# Antibody substitutions against a class III aminotransferase

The target was a class III aminotransferase from Pseudomonadota, possibly a single domain of it.

Target sequence: MQQQGAYLQQALHDVLGGLPYVGDTRGRGLFAGVELVCDKERKTAFDPLLKLHAAIKAQCMAHGLLVYPMGGTIDGQRGDHILIAPPFIVSRSELDFVVDTLHKVISEETHKLMRRQP

Starting antibody Fv, numbered sequentially along each chain: VH: EVQLQQSGPGLVKPSQTLSLTCAISGDSVTDDDSAWNWIRQSPSRGLEWLGRTYWLEKLYNDYAVSVKSRITINPDTSKNQFSLQLNSVTPEDTAVYYCARLRLRESSDPISLTYDVWGQGTMVTVSS VL: QAVVTQPASVSGSPGQSITISCTGTSSDIGYSYFISWYQQHPGKAPKLIIYETSKRPSGISYRFSGSKSGNTASLTISGLQAEDEANYYCSSSQNPRSFGGGTKVTVL

Co-folded model of the target and the binder:
């Protein structure tokens, strides 16, 4: 259990932390959060009307992954986070699926909003 | 076809409240792809965003810092309109006031927000 | 808190091409931001003429084109006509709470 949580935290940091629109990865054990920003240096939030958190939820679900995206995390209106809470019996292959799916979905959805070349 | 029709007085005395209304036809004030904005324009400042109201599962407001202490924007779902209240006005608040729809534009790839529909404008003069 | 800058005026003769700039920081205009352009004739509300930096809404003449390079977006009006005399404003779709200061186009 503690080893699976440490694995998840390291994998999120290594795989997602380099993405241009991921501001931070945090968490403890099998509870993890991924912060999304439109400018990594200024930590500027996405406009809520763009519905980034809803698009990520829908696309993750289309790949068989349920996540808990949250809007309004800065001031009740702005700020996007994705919460991940796998069951404590989760396997490493399931954790790899979680991290890889998040990488794909976050990259695709933020690219649509920011028109950035991969 | 979406249209915005503005109403309200064009003359307001200093220290009083400026009050305008924008009626929406062809869309709903609760449309979750849209935000409903007040923007003013003066020769010295150009187009100045004041604030907006929008609906994403509940009501949200977002106000410009420069007017945040004095401004209120309220939707009225029964009349399908939204209002502007600007308290304690001074001659610096003299401007043409516009309501405008900020719309989420969707295509096969890029997604963007644009002001695609504007009200006719209301000239408001703040003078003794 | 993005701030974009436009020249106050640009002029041209009928039939010429003119270009209006909209300059900001890399965070405002750079890689990641779409630009919209609005045309405003005297006494009228603004009208959207370019969205997503370079796309025209239905009904907008192909004489209007948009582009972006580095921190500068550009609106080009080719085949300049008297009816193009207006004010032109830029705005970022990622920070729609801010407009450029506007550029008055004069047709000589």
């Amino acid at each position: 259990m503690q080893q699976q949580g440490a694995y998840l935290q390291q994998a999120l940091h290594d795989v997602l932390g380099g993405l241009p629109y991921v501001g931070d990865t945090r968490g403890r054990g099998l509870f993890a959060g991924v912060e999304l920003v439109c400018d990594k240096e200024r930590k500027t939030a996405f406009d809520p009307l763009l519905k980034l958190h809803a698009a990520i939820k829908a696309q993750c679900m289309a790949h068989g992954l349920l996540v808990y995206p949250m809007g309004g995390t800065i001031d009740g209106q702005r700020g996007d986070h994705i919460l991940i809470a796998p069951p404590f019996i989760v396997s490493r292959s399931e954790l790899d699926f979680v991290v890889d799916t998040l990488h794909k979905v976050i990259s695709e959805e933020t690219h649509k909003l920011m028109r950035r070349q991969p | 076809e979406v249209q915005l029709q503005q109403s309200g007085p064009g003359l307001v005395k200093p220290s009083q409240t400026l009050s305008l209304t924008c009626a929406i036809s062809g869309d709903s004030v609760t449309d979750d792809d849209s935000a409903w904005n007040w923007i003013r324009q003066s020769p010295s400042r150009g187009l100045e965003w004041l604030g907006r109201t929008y609906w994403l599962e509940k009501l949200y407001n977002d106000y410009a810092v420069s007017v945040k202490s004095r401004i209120t924007i309220n939707p009225d779902t029964s009349k399908n309109q939204f209002s502007l209240q600007l308290n304690s006005v001074t001659p610096e608040d003299t401007a043409v006031y516009y309501c405008a729809r900020l719309r989420l534009r969707e295509s096969s790839d890029p997604i963007s927000l644009t002001y695609d529909v504007w009200g006719q404008g209301t000239m408001v003069t703040v003078s003794s | 808190q993005a701030v974009v800058t436009q020249p106050a005026s640009v002029s041209g003769s009928p039939g010429q091409s003119i270009t209006i700039s909209c300059t900001g920081t890399s965070s405002d205009i750079g890689y990641s931001y779409f630009i919209s352009w609005y045309q405003q004739h005297p006494g009228k509300a603004p009208k959207l003429i370019i969205y997503e930096t370079s796309k025209r809404p239905s009904g907008i003449s192909y004489r209007f084109s948009g582009s972006k390079s580095g921190n500068t977006a550009s609106l080009t009006i080719s085949g300049l006509q008297a009816e193009d005399e207006a004010n032109y404003y830029c705005s970022s779709s990622q920070n729609p709470r801010s407009f450029g200061g506007g550029t008055k186009v004069t047709v000589l």

All structures and binding effects described here were computed rather than measured.

## Heavy-chain S108E and light-chain Y31G

The mutant with heavy-chain S108E and light-chain Y31G was predicted to bind better than the starting design and became the parent. Heavy-chain position 108, in CDR-H3, made no lasting contact with either side chain. In CDR-L1, the tyrosine had only grazed target M114 and R115, and glycine lost even that. These contacts did not explain the gain.

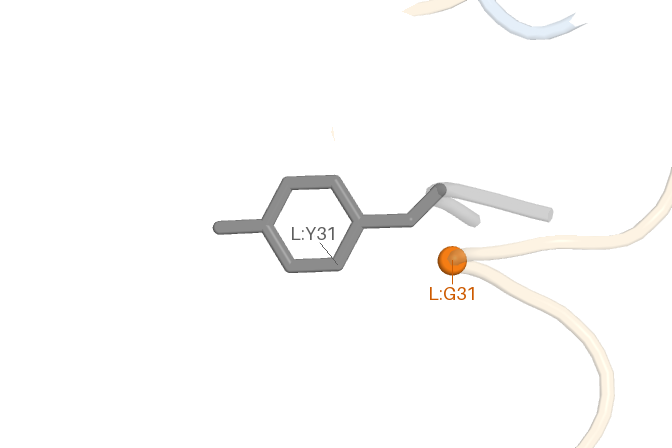
Light-chain Y31G, with the old side chain gray and the new orange; target residues, blue in the close-ups, are too distant to appear here. Each close-up shows one of several predicted models, with close polar atoms joined by dashes; some don't hold up in repeat predictions, and the text doesn't count them.

## Heavy-chain R52Y and L102V

Heavy-chain R52Y with L102V was predicted to bind far worse, and the model could not place it reliably. R52 in CDR-H2 had formed a salt bridge with target D47, which neutral tyrosine cannot reproduce. Heavy-chain L102 had merely brushed target L49, making the lost charge the likelier cause.

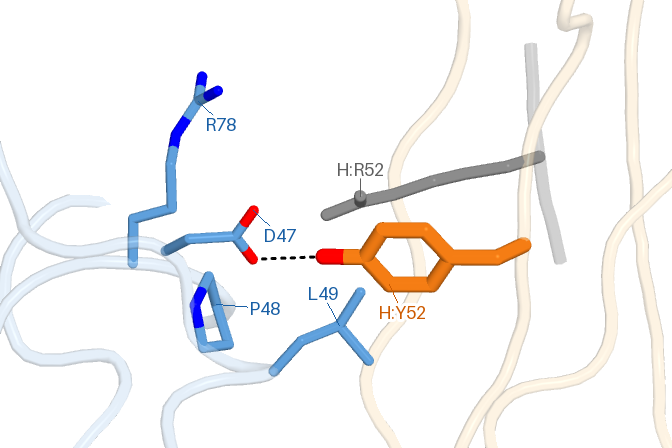
Heavy-chain R52Y with target D47, P48, L49 and R78.

## Heavy-chain L113I and light-chain Q94M

Combining heavy-chain L113I with light-chain Q94M left predicted binding about the same, so the parent was retained. Isoleucine lay against target D47, L49 and L50, as its isomer leucine had. In CDR-L3, methionine exchanged a hydrogen bond to the backbone of target L113 for packing against target L50 and M114, perhaps an even trade.

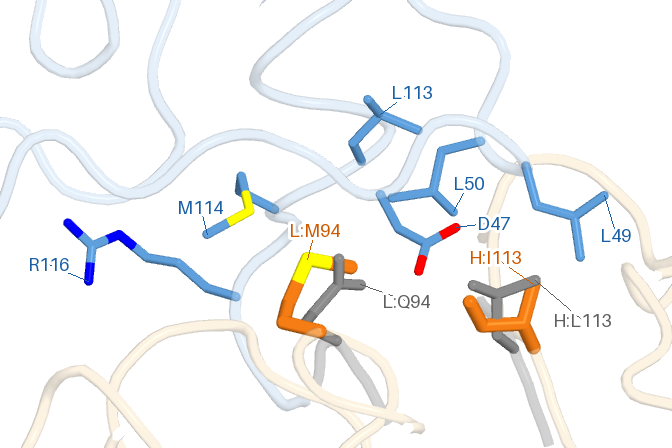
Heavy-chain L113I and light-chain Q94M with target D47, L49, L50, L113 and M114.

## Heavy-chain D109I and L113F, light-chain E52D

With heavy-chain D109I and L113F and light-chain E52D, the antibody was less likely to bind, by the model, and its position was uncertain. Heavy-chain D109 had made no persistent contact. Phenylalanine may have been too bulky beside target L49 and L50, or the shorter aspartate may have strained the salt bridge from CDR-L2 to target R116.

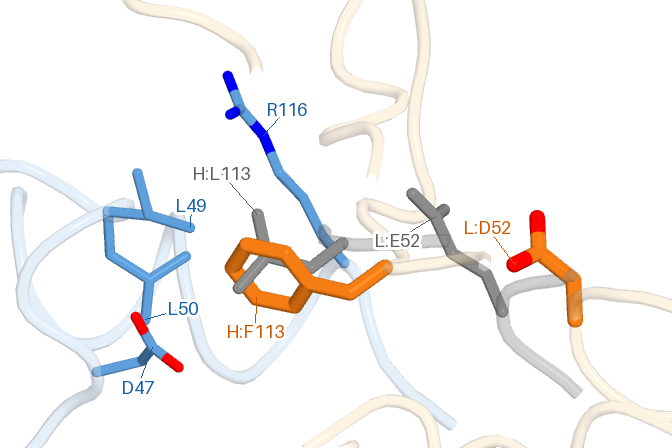
Heavy-chain L113F and light-chain E52D with target D47, L49, L50 and R116.

## Heavy-chain S112M, light-chain F34Y and S54I

Heavy-chain S112M with light-chain F34Y and S54I was predicted to bind worse and yielded no dependable complex. Light-chain F34 had rested along target M114 through Q117, while heavy-chain S112 skimmed target R116 and light-chain S54 had no regular partner. The added hydroxyl or the longer methionine may have fitted poorly against this segment.

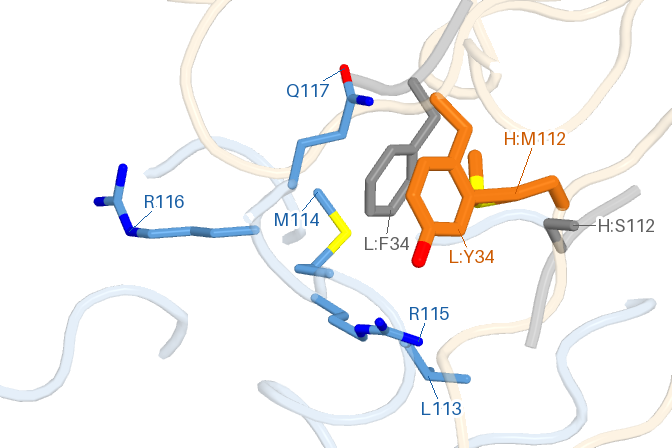
Light-chain F34Y and heavy-chain S112M with target L113 through Q117.

## Heavy-chain Y54N, L56N and L113Q

The model rated heavy-chain Y54N, L56N and L113Q together as far less likely to bind and found no convincing placement. All three original side chains had contacted target L49, and Y54 had also hydrogen-bonded to target Q77. Polar amides probably made a poor cover for the hydrophobic patch at target P48, L49 and L50.

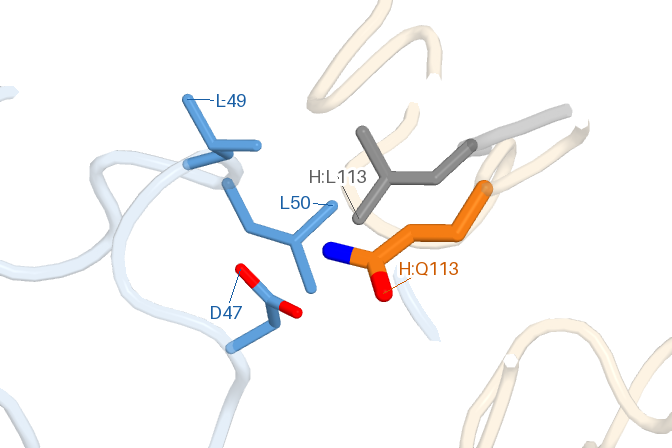
Heavy-chain L113Q, overlaid on the parent's pose, with target D47, L49 and L50.

## Heavy-chain P110A and I111T, light-chain T53N

Heavy-chain P110A and I111T with light-chain T53N gave a mutant predicted to bind better, and all three were carried forward. In CDR-H3, both original residues had engaged target R116. Now alanine lightly touched target K112, while threonine made a backbone-to-backbone hydrogen bond with K112 and kept the packing against target L113. Removing the rigid proline may have allowed this shift.

Light-chain N53 grazed target R115, and light-chain S32 gained a backbone bond to the same residue. No single substitution could be credited.

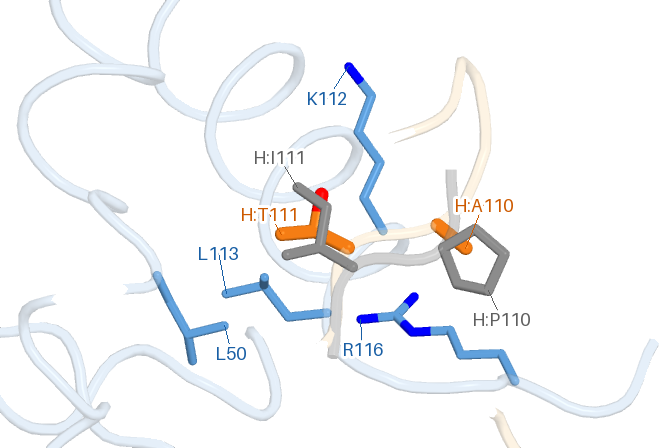
Heavy-chain I111T and P110A with target L50, K112, L113 and R116.

## Heavy-chain L104F and light-chain S27R

The pairing of heavy-chain L104F and light-chain S27R was predicted to bind worse. Phenylalanine preserved the contacts with target L50 and K51. Arginine gave up a hydrogen bond to target D39 for a salt bridge with target E41. Hydrogen bonds from heavy-chain Y54 to target Q77 and light-chain Q94 to target L113 also disappeared, possibly outweighing the new charge pairing.

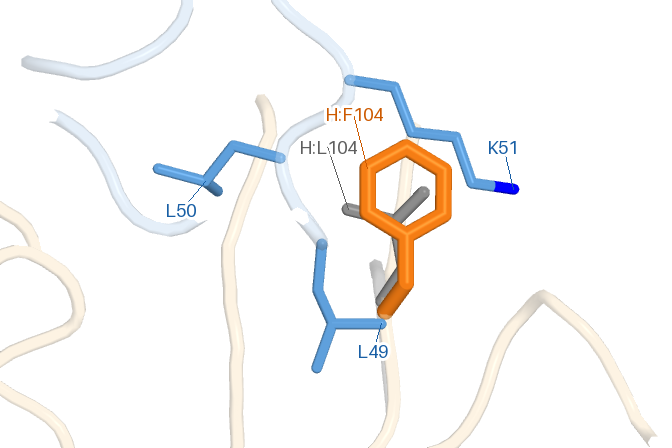
Heavy-chain L104F with target L49, L50 and K51.

## Heavy-chain S112R and light-chain D28N

A mutant carrying heavy-chain S112R and light-chain D28N was much less likely to bind, by the model, and had no well-defined position. Asparagine removed the charge behind a salt bridge to target R42. Arginine put a long, charged side chain where serine had just reached hydrophobic target L50. Either could have been responsible.

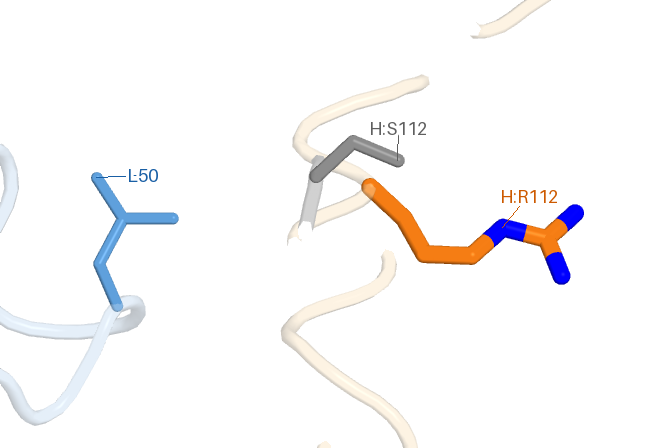
Heavy-chain S112R, overlaid on the parent's pose, with target L50.

## Light-chain S32G and S93T

Light-chain S32G with S93T was predicted to bind far better and became the new parent. Glycine gave up serine's contacts with target Y21 and M114 but kept the backbone bond to target R115. Threonine, with its extra methyl group, reached target L50 from CDR-L3.

New hydrogen bonds joined the light-chain G31 backbone to target Y21, light-chain K68 to the target R115 backbone, and light-chain S27 to target E41. Adjacent glycines may have let CDR-L1 settle closer, although the two substitutions were not separated.

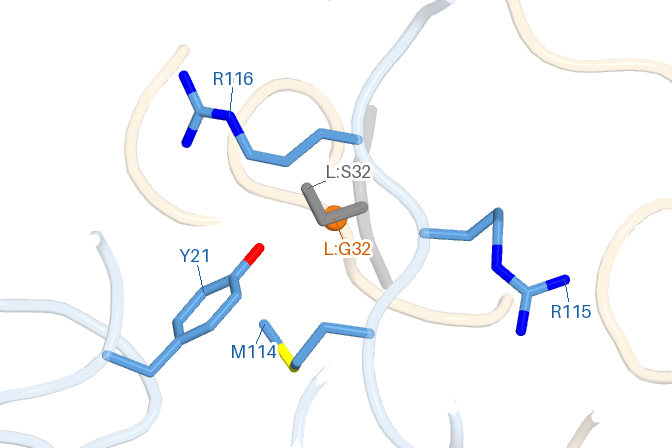
Light-chain S32G with target Y21, M114, R115 and R116.

## Heavy-chain D109N and light-chain G32Q

By the model, heavy-chain D109N with light-chain G32Q was far less likely to bind. Both positions kept their backbone bonds to target R115. However, light-chain G31, K68 and Q94 lost their hydrogen bonds to target Y21, R115 and L113, respectively. Glutamine may have displaced CDR-L1, and losing a negative charge near R115 may also have mattered.

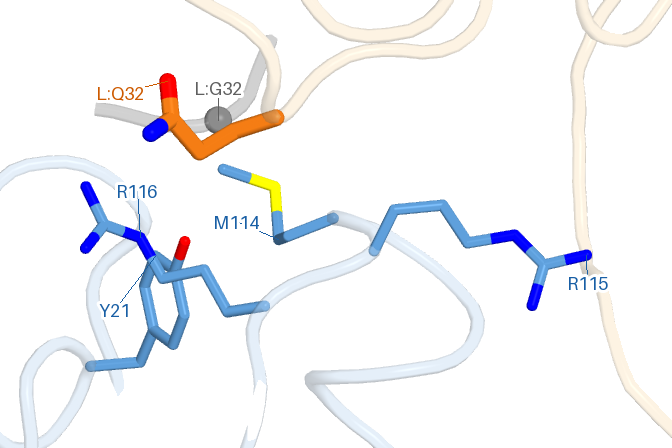
Light-chain G32Q with target Y21, M114, R115 and R116.

## Heavy-chain S34T and L56Y, light-chain G32L

Heavy-chain S34T and L56Y with light-chain G32L was also predicted to bind far worse. Threonine, like serine, only brushed target L49, but tyrosine abandoned target P48 and L49 for K51. The light-chain leucine lost the backbone bond to target R115, and the light-chain G31 and K68 bonds vanished too. Both a hydrophobic contact and the fit of CDR-L1 appeared to suffer.

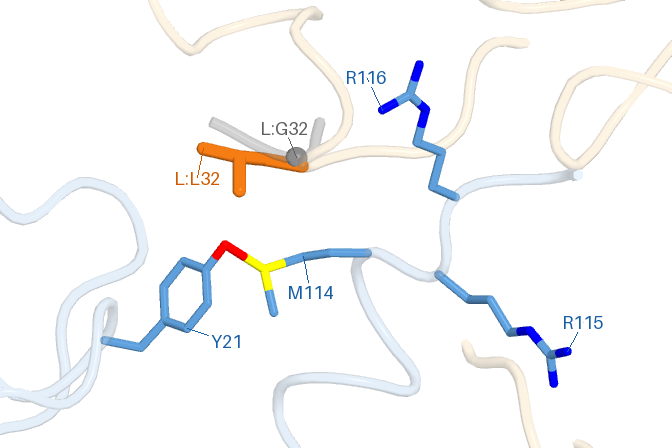
Light-chain G32L with target Y21, M114, R115 and R116.

## Heavy-chain Y54G and light-chain Q94F

Introducing heavy-chain Y54G and light-chain Q94F made binding much less likely, by the model. Glycine lost the hydrogen bond to target Q77. Phenylalanine lay against target C38 and T44, giving up target M114 and the bond to the target L113 backbone. The earlier methionine had forfeited that bond without a net penalty, so the ring's bulk or the missing tyrosine seemed likelier causes.

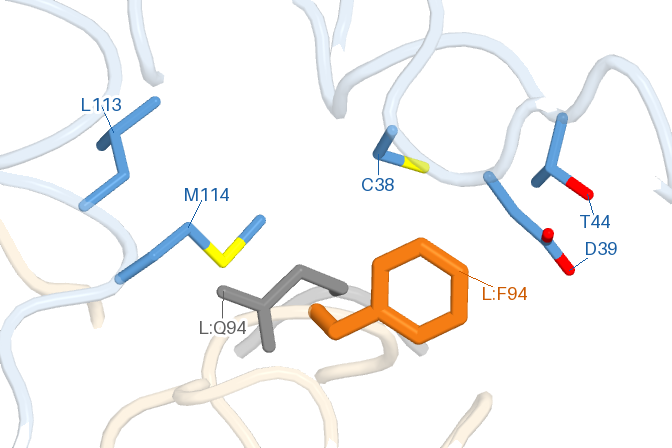
Light-chain Q94F with target C38, T44, L113 and M114.

## Heavy-chain L56A, light-chain G32N and F34Y

The mutant with heavy-chain L56A and light-chain G32N and F34Y was predicted to bind far worse. Alanine no longer reached target P48 and L49, whereas tyrosine kept phenylalanine's contacts with target L113 and R115. Asparagine added contacts, including a hydrogen bond to target Y21, yet the light-chain G31 and K68 bonds were lost again. Their absence with serine, glutamine, leucine and asparagine at light-chain position 32 suggested that glycine suited the loop best.

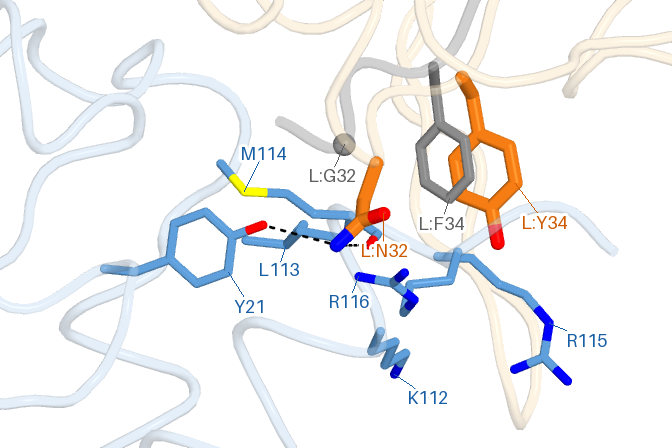
Light-chain G32N and F34Y with target Y21, L113, M114, R115 and R116.

## Heavy-chain D32Y and A110Y

Heavy-chain D32Y with A110Y was less likely to bind, by the model. In CDR-H1, tyrosine kept the backbone bond to target K51 but could not keep the salt bridge. The other tyrosine made fuller contact with target K112 and R115, while neighboring heavy-chain D109 lost its bond to R115. The added packing apparently did not repay these losses.

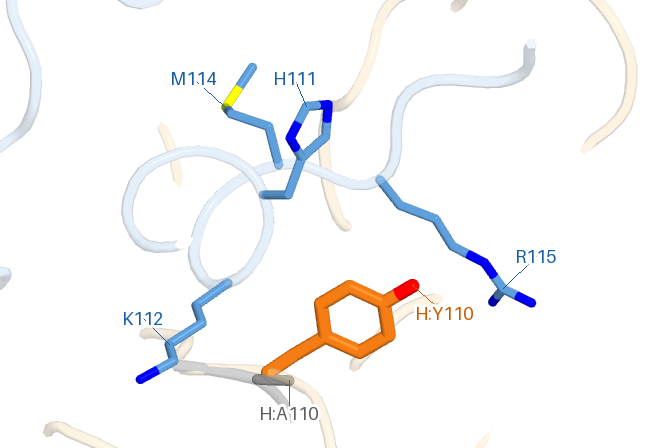
Heavy-chain A110Y with target H111, K112, M114 and R115.

## Heavy-chain E108D and T111R, light-chain Y33W

Heavy-chain E108D and T111R with light-chain Y33W was predicted to bind worse. Aspartate grazed target K112 as glutamate had. Arginine kept threonine's contacts and added a bond to the target L50 backbone, while tryptophan extended the packing from target C38 and M114 to F46 and L113. However, light-chain S27, G31 and K68 each lost a hydrogen bond, suggesting that the larger side chains disturbed the light chain's fit.

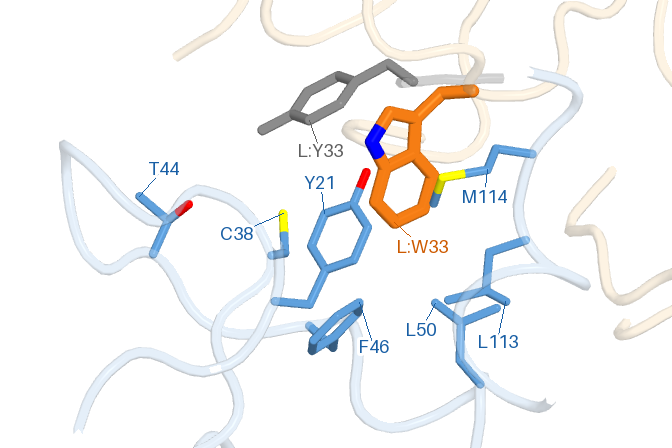
Light-chain Y33W with target C38, F46, L113 and M114.

## Heavy-chain Y54Q and T111G

With heavy-chain Y54Q and T111G, the mutant was predicted to bind far worse, and no trustworthy pose emerged. Glutamine can form hydrogen bonds but lacks the reach and ring of the tyrosine that had met target Q77. Glycine removed the side chain resting on target L113 and may have loosened CDR-H3.

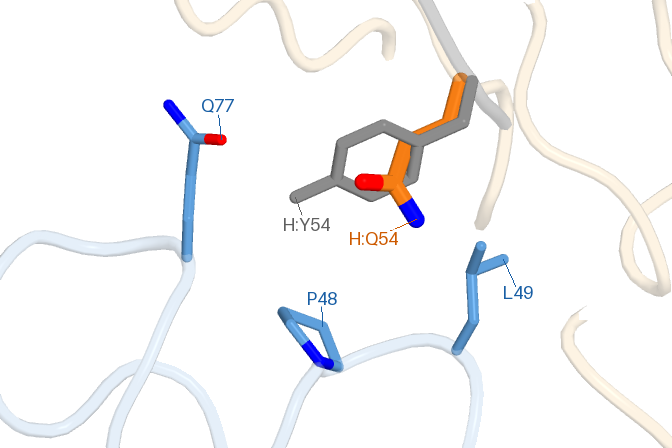
Heavy-chain Y54Q, overlaid on the parent's pose, with target P48, L49 and Q77.

## The final design

The best design was the mutant that introduced light-chain S32G and S93T. It also carried heavy-chain S108E, P110A and I111T and light-chain Y31G and T53N. It was predicted to bind far better than the starting design, with a confidently modelled interface.

Final sequence: VH: EVQLQQSGPGLVKPSQTLSLTCAISGDSVTDDDSAWNWIRQSPSRGLEWLGRTYWLEKLYNDYAVSVKSRITINPDTSKNQFSLQLNSVTPEDTAVYYCARLRLRESEDATSLTYDVWGQGTMVTVSS VL: QAVVTQPASVSGSPGQSITISCTGTSSDIGGGYFISWYQQHPGKAPKLIIYENSKRPSGISYRFSGSKSGNTASLTISGLQAEDEANYYCSSTQNPRSFGGGTKVTVL

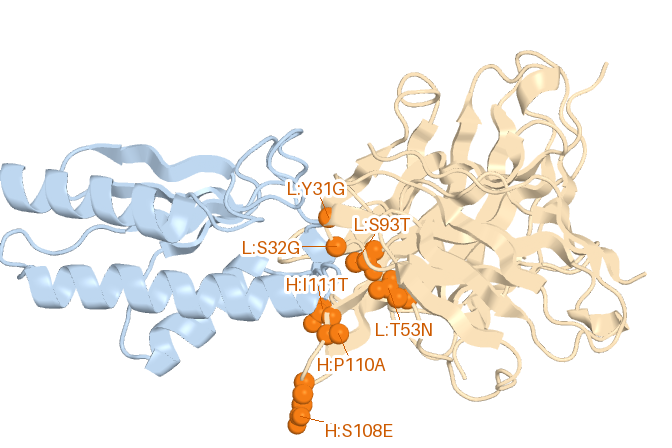
The final complex, with the target pale blue, the antibody pale orange and side chains that differ from the start as orange spheres.

## What the target wants from a binder

Because substitutions were always combined, each positional preference was an inference. Over target P48, L49 and L50, the predictions favored medium aliphatic side chains: leucine at heavy-chain 56 and 104, and leucine or isoleucine at heavy-chain 113. Light-chain T93 also reached this patch. Around it, they favored complementary charges, with heavy-chain R52 facing target D47 and heavy-chain D32 and D33 facing target K51. Tyrosine was preferred at heavy-chain 54, beside target Q77.

Along target K112 through R115, the predictions favored compact residues and backbone hydrogen bonds, as with heavy-chain A110 and T111 and glycines at light-chain 31 and 32. Light-chain Y33, F34 and Q94 supplied the packing there, and light-chain K68 bonded to the target backbone.

The predictions argued against removing salt bridges, putting polar residues over the hydrophobic patch, enlarging heavy-chain S112 or giving light-chain position 32 a side chain. Larger residues often gained contacts of their own while hydrogen bonds nearby were lost, so the model favored the fit of a whole loop over extra contact at one position.